# Designing a nanobody against Acidithiobacillus Rof

The site on Rof, a transcriptional antiterminator from Acidithiobacillus, poses a problem of mixed chemistry. Hydrophobic side chains lie among arginines and aspartates, so a binder has to cover greasy patches while accommodating charges of both signs. All structures and binding effects here are computed rather than measured, and may be mistaken.

Target sequence: MHSAYKPISCELHSALELAAMRRRPARLHMTDGSWQDGIILDVWTEQGREWLCLRRLDGDVEIDLTHIQQVQENTAS

Starting nanobody: EVQLVESGGGLVQAGGSLRLSCAASGFDISKAIMTWYRQAPGKEREWVAAILNDRSIYYADSVKGRFTISRDNSKNTVYLQMNSLKPEDTAVYYCNVFDLQGYPDPDGYWGQGTQVTVSS

A model of the two together, with the target as the first chain:
Amino acid sequence: MHSAYKPISCELHSALELAAMRRRPARLHMTDGSWQDGIILDVWTEQGREWLCLRRLDGDVEIDLTHIQQVQENTAS
Amino acid sequence: EVQLVESGGGLVQAGGSLRLSCAASGFDISKAIMTWYRQAPGKEREWVAAILNDRSIYYADSVKGRFTISRDNSKNTVYLQMNSLKPEDTAVYYCNVFDLQGYPDPDGYWGQGTQVTVSS
Repeated sequence: MHSAYKPISCELHSALELAAMRRRPARLHMTDGSWQDGIILDVWTEQGREWLCLRRLDGDVEIDLTHIQQVQENTAS
Repeated sequence: EVQLVESGGGLVQAGGSLRLSCAASGFDISKAIMTWYRQAPGKEREWVAAILNDRSIYYADSVKGRFTISRDNSKNTVYLQMNSLKPEDTAVYYCNVFDLQGYPDPDGYWGQGTQVTVSS
């Protein structure tokens, strides 16, 4: 039976947490096809939903983790 | 055309210092997220430092307190002052920029890199 809320994968969540913990610059590929660039300042759960705060050049924004498809990693060898 | 040219690398003894420069052209560094990465032989490229503006500066844990990122907007140049260097800092150091507008490339723009070698 489907629930109303489907959290993101453990792999994606762990990547976001690590980027936030390291203050590593991130490129977020959003589910609508857009990109969001910045520093992930925090990742948290509030009222059963997961959020992050992204510091962009033009200000800080809060993003629902379910709107994120992928986080770009610039660590490939 | 966006170009990033790193310089200032070299061979240095452990405990020594180097200052790296990243000269940018084709865009205004004050309107970009400027970063340093490094890659040691056989390892993945790892993030070192980022500067968004003078009050938003971030470092990897492995370099905090030893490295300082800065910029000179009038010269369109980003710097990485590296002090108390250790053999594990040995790597090719790359400057990287995230271009916010009209930018589909997930890797951004990279320079060719500058070699830093720290001998014990």

Residues are numbered sequentially along each chain, without an antibody numbering scheme. At the start, the nanobody's framework and all three CDR loops meet a surface that includes Rof's Pro25, Arg27, Asp37, Ile39, Arg55 and Leu57. Every change is made in the nanobody, and each mutant is compared with its parent, the best design so far.

## 1. Positions 56, 106 and 107

Changing serine 56 to tyrosine, proline 106 to tyrosine and aspartate 107 to glycine strengthens predicted binding. In CDR2, Tyr56 lies against Rof's Arg55, which serine only grazed, and aromatic rings suit arginine's flat guanidinium group. In CDR3, Tyr106 finds no lasting contact and Gly107 just brushes the target's Thr75. The ring at 56 is a plausible cause, though the changes are not separated. This mutant becomes the parent.

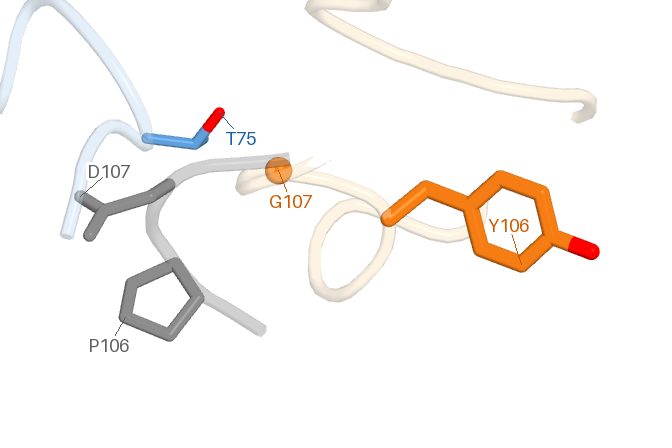
Aspartate 107 to glycine and proline 106 to tyrosine near Rof's Thr75, with the old binder overlaid on the new pose, old side chains gray, new ones orange and target residues blue. Throughout, dashed lines are the polar contacts of just the one model drawn; the discussion ignores those that don't recur across predictions.

## 2. Position 35

Threonine 35 to proline leaves predicted affinity about level. This CDR1 position now rests on Rof's Pro25, and the nanobody's Asp99 gains a salt bridge to the target's Arg56. However, its Ile33 leaves Rof's Leu57, so gains and losses may cancel. The parent stays.

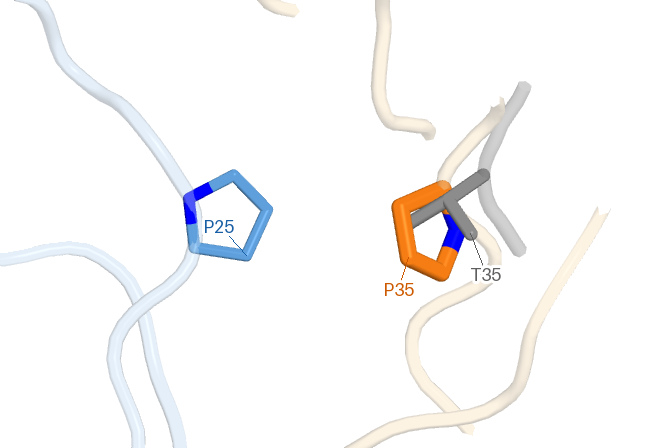
Threonine 35 to proline beside Rof's Pro25.

## 3. Positions 97, 104 and 108

The predicted effect of valine 97 to asparagine, proline 104 to aspartate and glycine 108 to phenylalanine, all in CDR3, is negative. Phe108 reaches Rof's Thr75, but Asp104 gives up proline's contact with the target's Trp35. Position 97 has no stable contact either way. Losing the proline's packing and rigidity may outweigh the added ring.

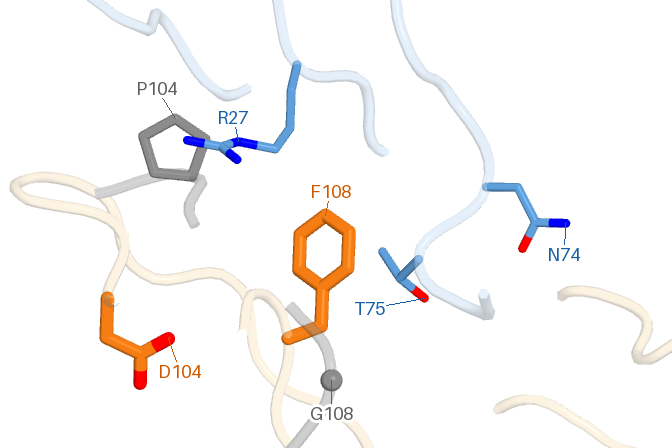
Proline 104 to aspartate and glycine 108 to phenylalanine near Rof's Arg27, Asn74 and Thr75, with the old binder overlaid on the new pose.

## 4. Positions 52, 101 and 104

With leucine 52 to phenylalanine, glutamine 101 to leucine and proline 104 to aspartate, predicted affinity falls sharply. No reliable complex emerges. In the parent, CDR2's Leu52 sits against Rof's Ile39 and Leu57, and Pro104 against its Trp35, so disturbing both patches may be too much.

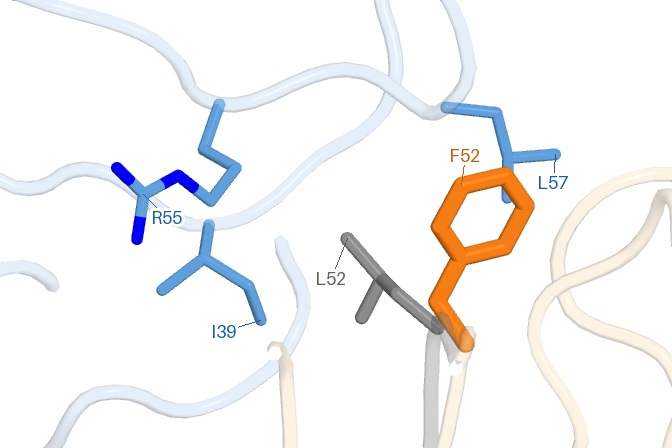
Leucine 52 to phenylalanine, overlaid on the parent's pose, with Rof's Ile39, Arg55 and Leu57.

## 5. Position 99

Aspartate 99 to serine raises predicted affinity. The old CDR3 side chain held a negative charge close to Rof's Asp37. Serine keeps the contact and adds a hydrogen bond, probably turning repulsion into attraction. Although framework Trp47 loses touch with the target's Arg23, this mutant is the new parent.

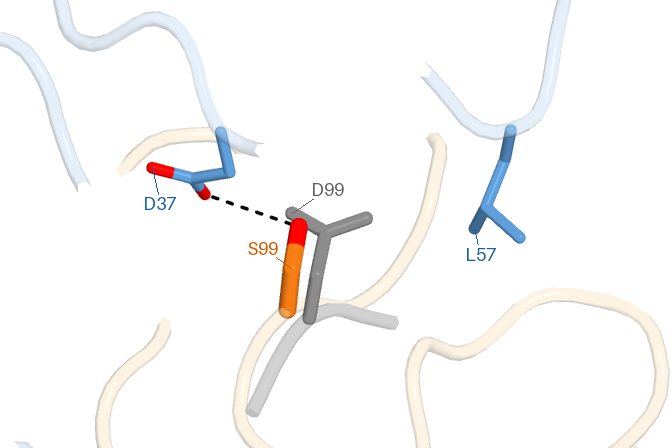
Aspartate 99 to serine, with Rof's Asp37 and Leu57.

## 6. Positions 52, 56 and 101

Predicted binding is weaker after leucine 52 to phenylalanine, tyrosine 56 to serine and glutamine 101 to leucine. Phe52 keeps Rof's Ile39 and Arg55 but loses Leu57, while Ser56 hardly reaches Arg55. The nanobody's Ser99 also parts from the target's Asp37. A new hydrogen bond from its Asn53 to the Leu57 backbone apparently cannot compensate.

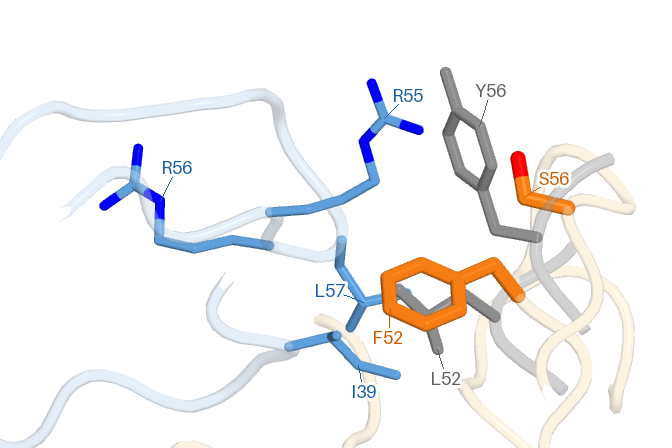
Leucine 52 to phenylalanine and tyrosine 56 to serine, with Rof's Ile39, Arg55, Arg56 and Leu57.

## 7. Positions 33, 107 and 109

Isoleucine 33 to histidine, glycine 107 to aspartate and tyrosine 109 to glutamine have a strongly negative predicted effect. The model cannot place this mutant with confidence. Of the replaced residues, only CDR1's Ile33 was firmly engaged, against Rof's Leu57. A polar ring may suit that hydrophobic partner poorly, but the other changes could contribute.

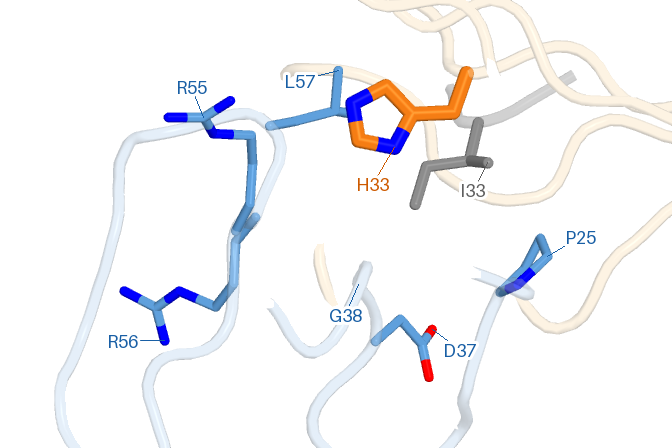
Isoleucine 33 to histidine, with Rof's Pro25, Asp37 and Leu57.

## 8. Positions 58, 98 and 109

Combining tyrosine 58 to phenylalanine, phenylalanine 98 to tryptophan and tyrosine 109 to histidine makes predicted binding much weaker. In CDR2, Phe58 still covers Rof's Arg23 and Ile39 but lacks the hydroxyl to bond with Arg55. In CDR3, Trp98 trades the target's Thr75 for Asn74 and gains a backbone hydrogen bond with Arg27, while His109 stays clear of the interface. The binder shifts, perhaps to accommodate the larger ring.

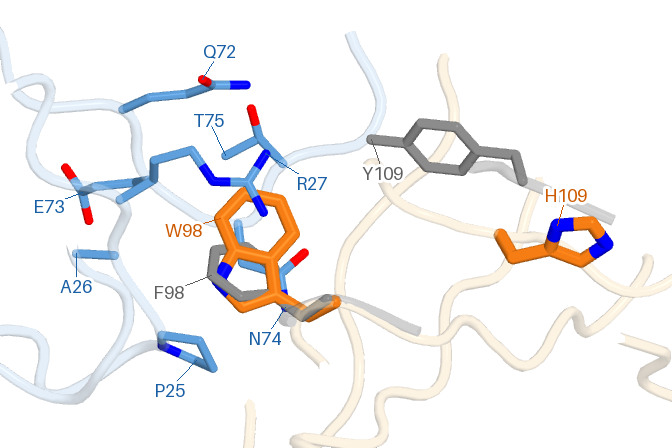
Phenylalanine 98 to tryptophan and tyrosine 109 to histidine, with Rof's Pro25, Arg27, Asn74 and Thr75.

## 9. Position 58

Predicted affinity falls with tyrosine 58 to asparagine. The shorter side chain retains Rof's Ile39 but loses both the packing against Arg23 and the hydrogen bond to Arg55. Contacts appear elsewhere, yet this single change suggests that tyrosine's reach matters more.

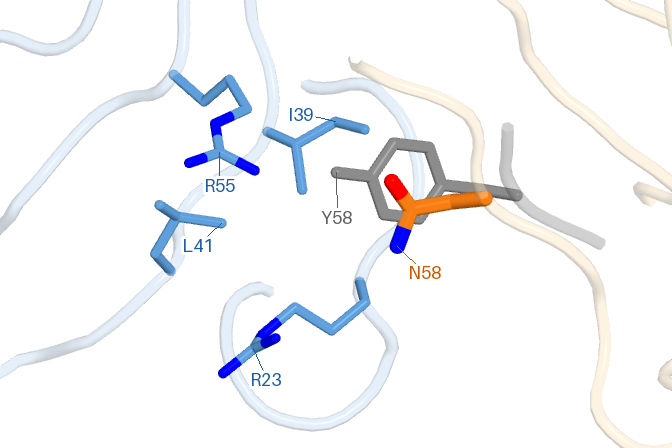
Tyrosine 58 to asparagine among Rof's Arg23, Ile39, Leu41 and Arg55.

## 10. Positions 33, 52 and 56

Isoleucine 33 to tyrosine, leucine 52 to phenylalanine and tyrosine 56 to isoleucine bring a steep fall in predicted affinity. No dependable pose is found. The parent's Ile33 and Leu52 both lean on Rof's Leu57, so two aromatic replacements may crowd it just as Arg55 loses its neighboring ring at 56.

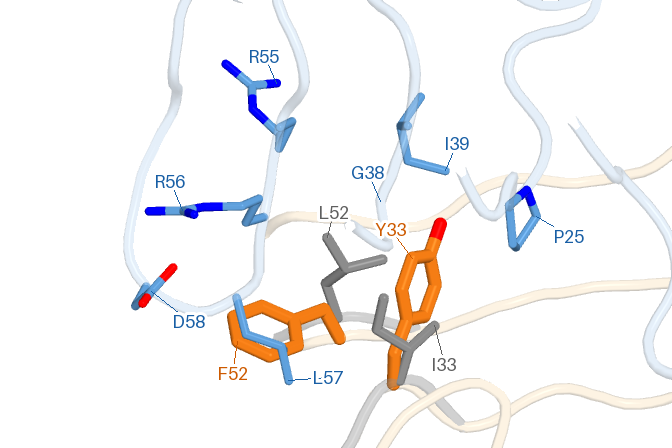
Isoleucine 33 to tyrosine and leucine 52 to phenylalanine, overlaid on the parent's pose, with Rof's Ile39, Arg55 and Leu57.

## 11. Positions 56, 58 and 101

Predicted binding is far weaker with tyrosine 56 to serine, tyrosine 58 to leucine and glutamine 101 to proline. Ser56 only skims Rof's Arg55, and Leu58 holds Ile39 alone. Pro101 settles on the target's Leu57, but the nanobody's Leu52 leaves it. Stripping both tyrosines from around Arg55 is a likely cost.

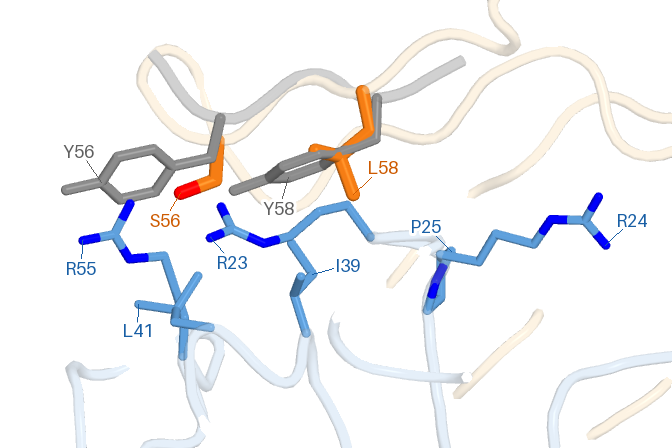
Tyrosine 58 to leucine and tyrosine 56 to serine, with Rof's Arg23, Ile39 and Arg55.

## 12. Position 98

Phenylalanine 98 to threonine has a large negative predicted effect. The ring spans Rof's Pro25, Ala26, Arg27 and Thr75, whereas threonine reaches only Pro25. Since nothing else is changed, this is good evidence that the broad hydrophobic side chain anchors CDR3.

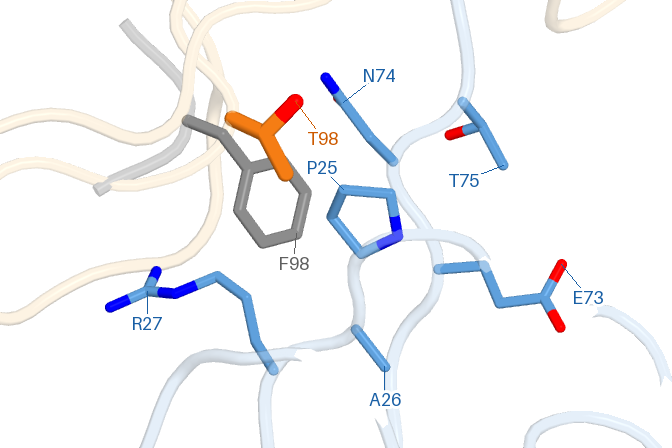
Phenylalanine 98 to threonine, with Rof's Pro25, Ala26, Arg27 and Thr75.

## 13. Positions 56, 99 and 109

After tyrosine 56 to leucine, serine 99 to glycine and tyrosine 109 to lysine, predicted affinity falls a long way. Leu56 still meets Rof's Arg55, Gly99 bonds to Asp37 through its backbone but no longer packs there, and Lys109 makes no persistent contact. These modest differences do not explain so large a drop.

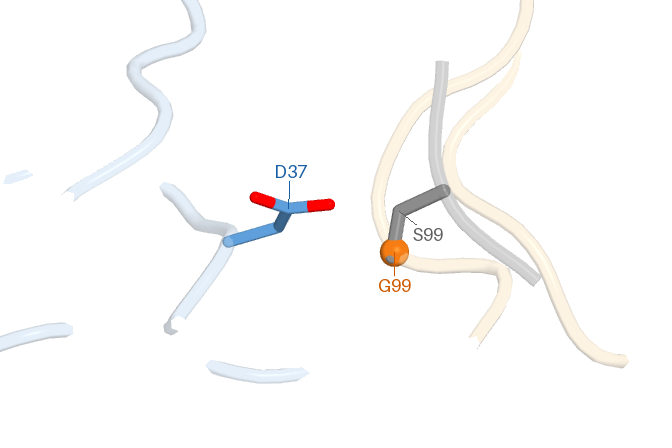
Serine 99 to glycine beside Rof's Asp37.

## 14. Positions 32, 35 and 58

Alanine 32 to tyrosine, threonine 35 to glutamine and tyrosine 58 to arginine greatly weaken predicted binding. The complex has no trustworthy pose. Arg58 would bring positive charge near Rof's Arg23 and Arg55, and the bulkier CDR1 residues might crowd its Leu57 and Pro25. Either could be responsible.

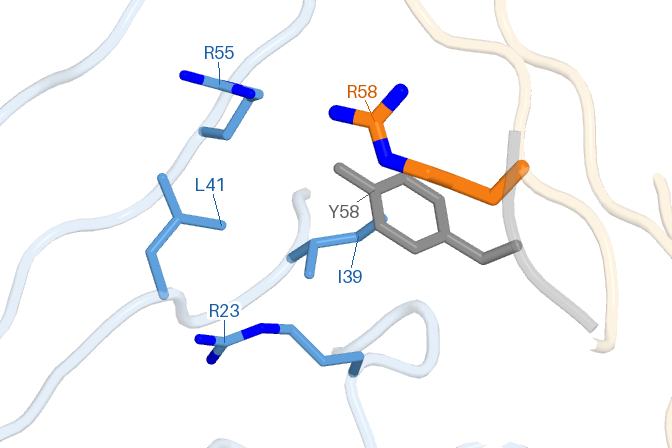
Tyrosine 58 to arginine, with Rof's Arg23, Ile39, Leu41 and Arg55.

## 15. Position 31

For lysine 31 to glutamate, the predicted effect is roughly neutral. Either side chain only brushes Rof's Leu57, so this edge of CDR1 seems indifferent to the sign of the charge. The parent is kept.

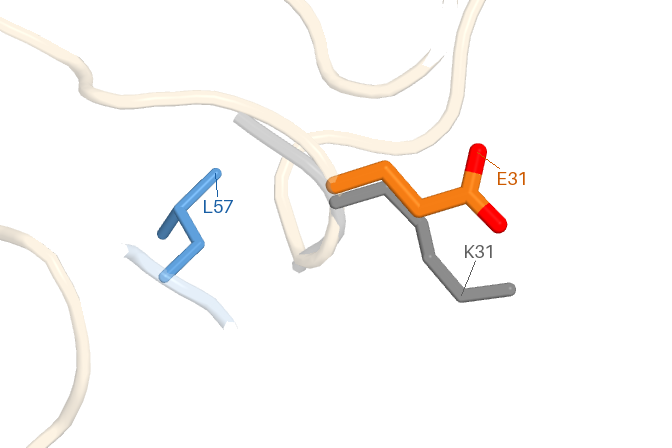
Lysine 31 to glutamate near Rof's Leu57.

## 16. Position 58

Tyrosine 58 to glutamine lowers predicted affinity. Like asparagine, glutamine keeps Rof's Ile39 but misses Arg23 and Arg55. The nanobody's Ser99 also loses its hydrogen bond to the target's Asp37. A longer amide appears to be no substitute for the phenol ring.

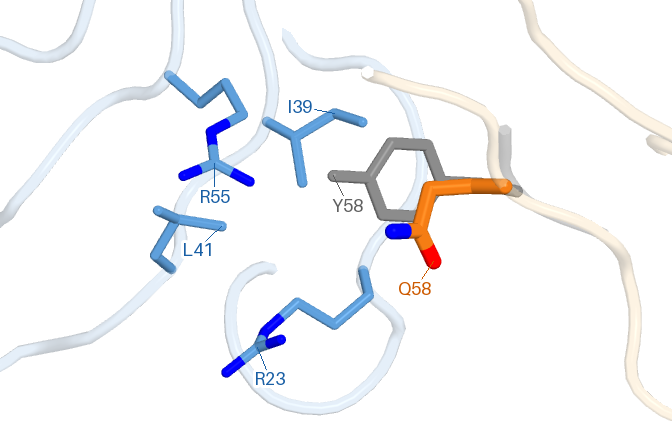
Tyrosine 58 to glutamine among Rof's Arg23, Ile39, Leu41 and Arg55.

## 17. Positions 31, 101 and 105

The predicted effect is negative for lysine 31 to isoleucine, glutamine 101 to asparagine and aspartate 105 to threonine. Ile31 and Asn101 remain at the fringe of Rof's Leu57, and faint contacts from CDR3 to its Asp58 and Trp35 disappear. Such peripheral differences offer no clear explanation.

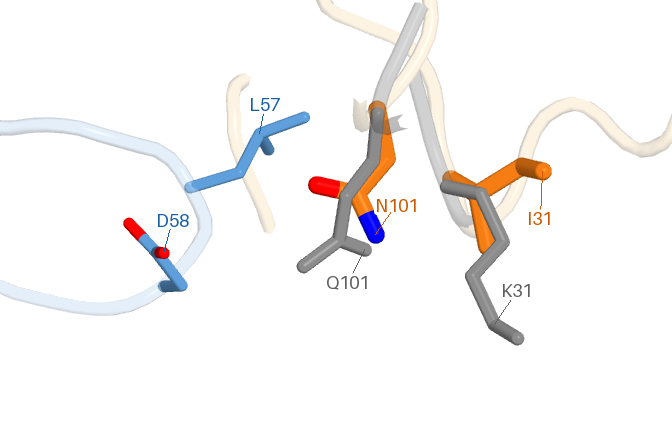
Glutamine 101 to asparagine and lysine 31 to isoleucine near Rof's Leu57 and Asp58.

## What Rof wants from a binder

The best design is mutant 5, which carries Tyr56, Ser99, Tyr106 and Gly107. Its predicted binding is much stronger than that of the starting nanobody, and its modelled interface is moderately confident.

Final sequence: EVQLVESGGGLVQAGGSLRLSCAASGFDISKAIMTWYRQAPGKEREWVAAILNDRYIYYADSVKGRFTISRDNSKNTVYLQMNSLKPEDTAVYYCNVFSLQGYPDYGGYWGQGTQVTVSS

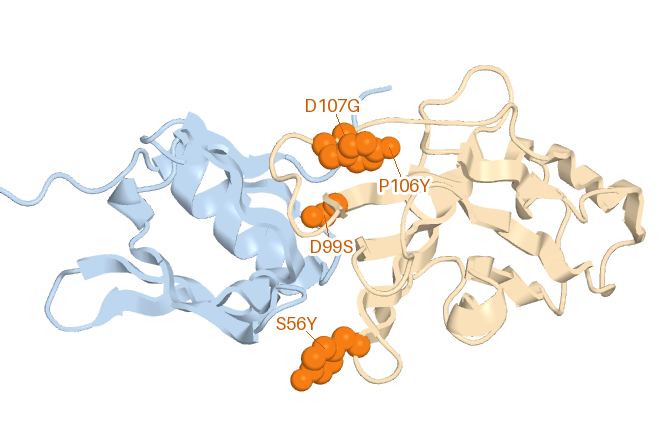
The final complex, with Rof pale blue, the nanobody pale orange and side chains that differ from the start as orange spheres.

The predictions favor three features most clearly, each supported by single changes. Phenylalanine at 98 covers Rof's Pro25 to Arg27 and Thr75. Tyrosine at 58 packs against the target's Arg23 and Ile39 while hydrogen bonding to Arg55. Serine at 99 gives Rof's Asp37 a small, neutral hydrogen-bonding partner.

Combined changes lend more tentative support to tyrosine at 56 against the target's Arg55, aliphatic side chains at 33 and 52 around its Leu57, and proline at 104, whose backbone bonds to its Arg27. The nanobody's Trp47 and Ala50 complete the cover over Rof's Pro25 but are untested.

The predictions argue against a negative charge at 99, a small side chain at 98 and the loss of tyrosine at 58. Less firmly, they discourage rings at 33 and 52 and a positive charge between Rof's Arg23 and Arg55.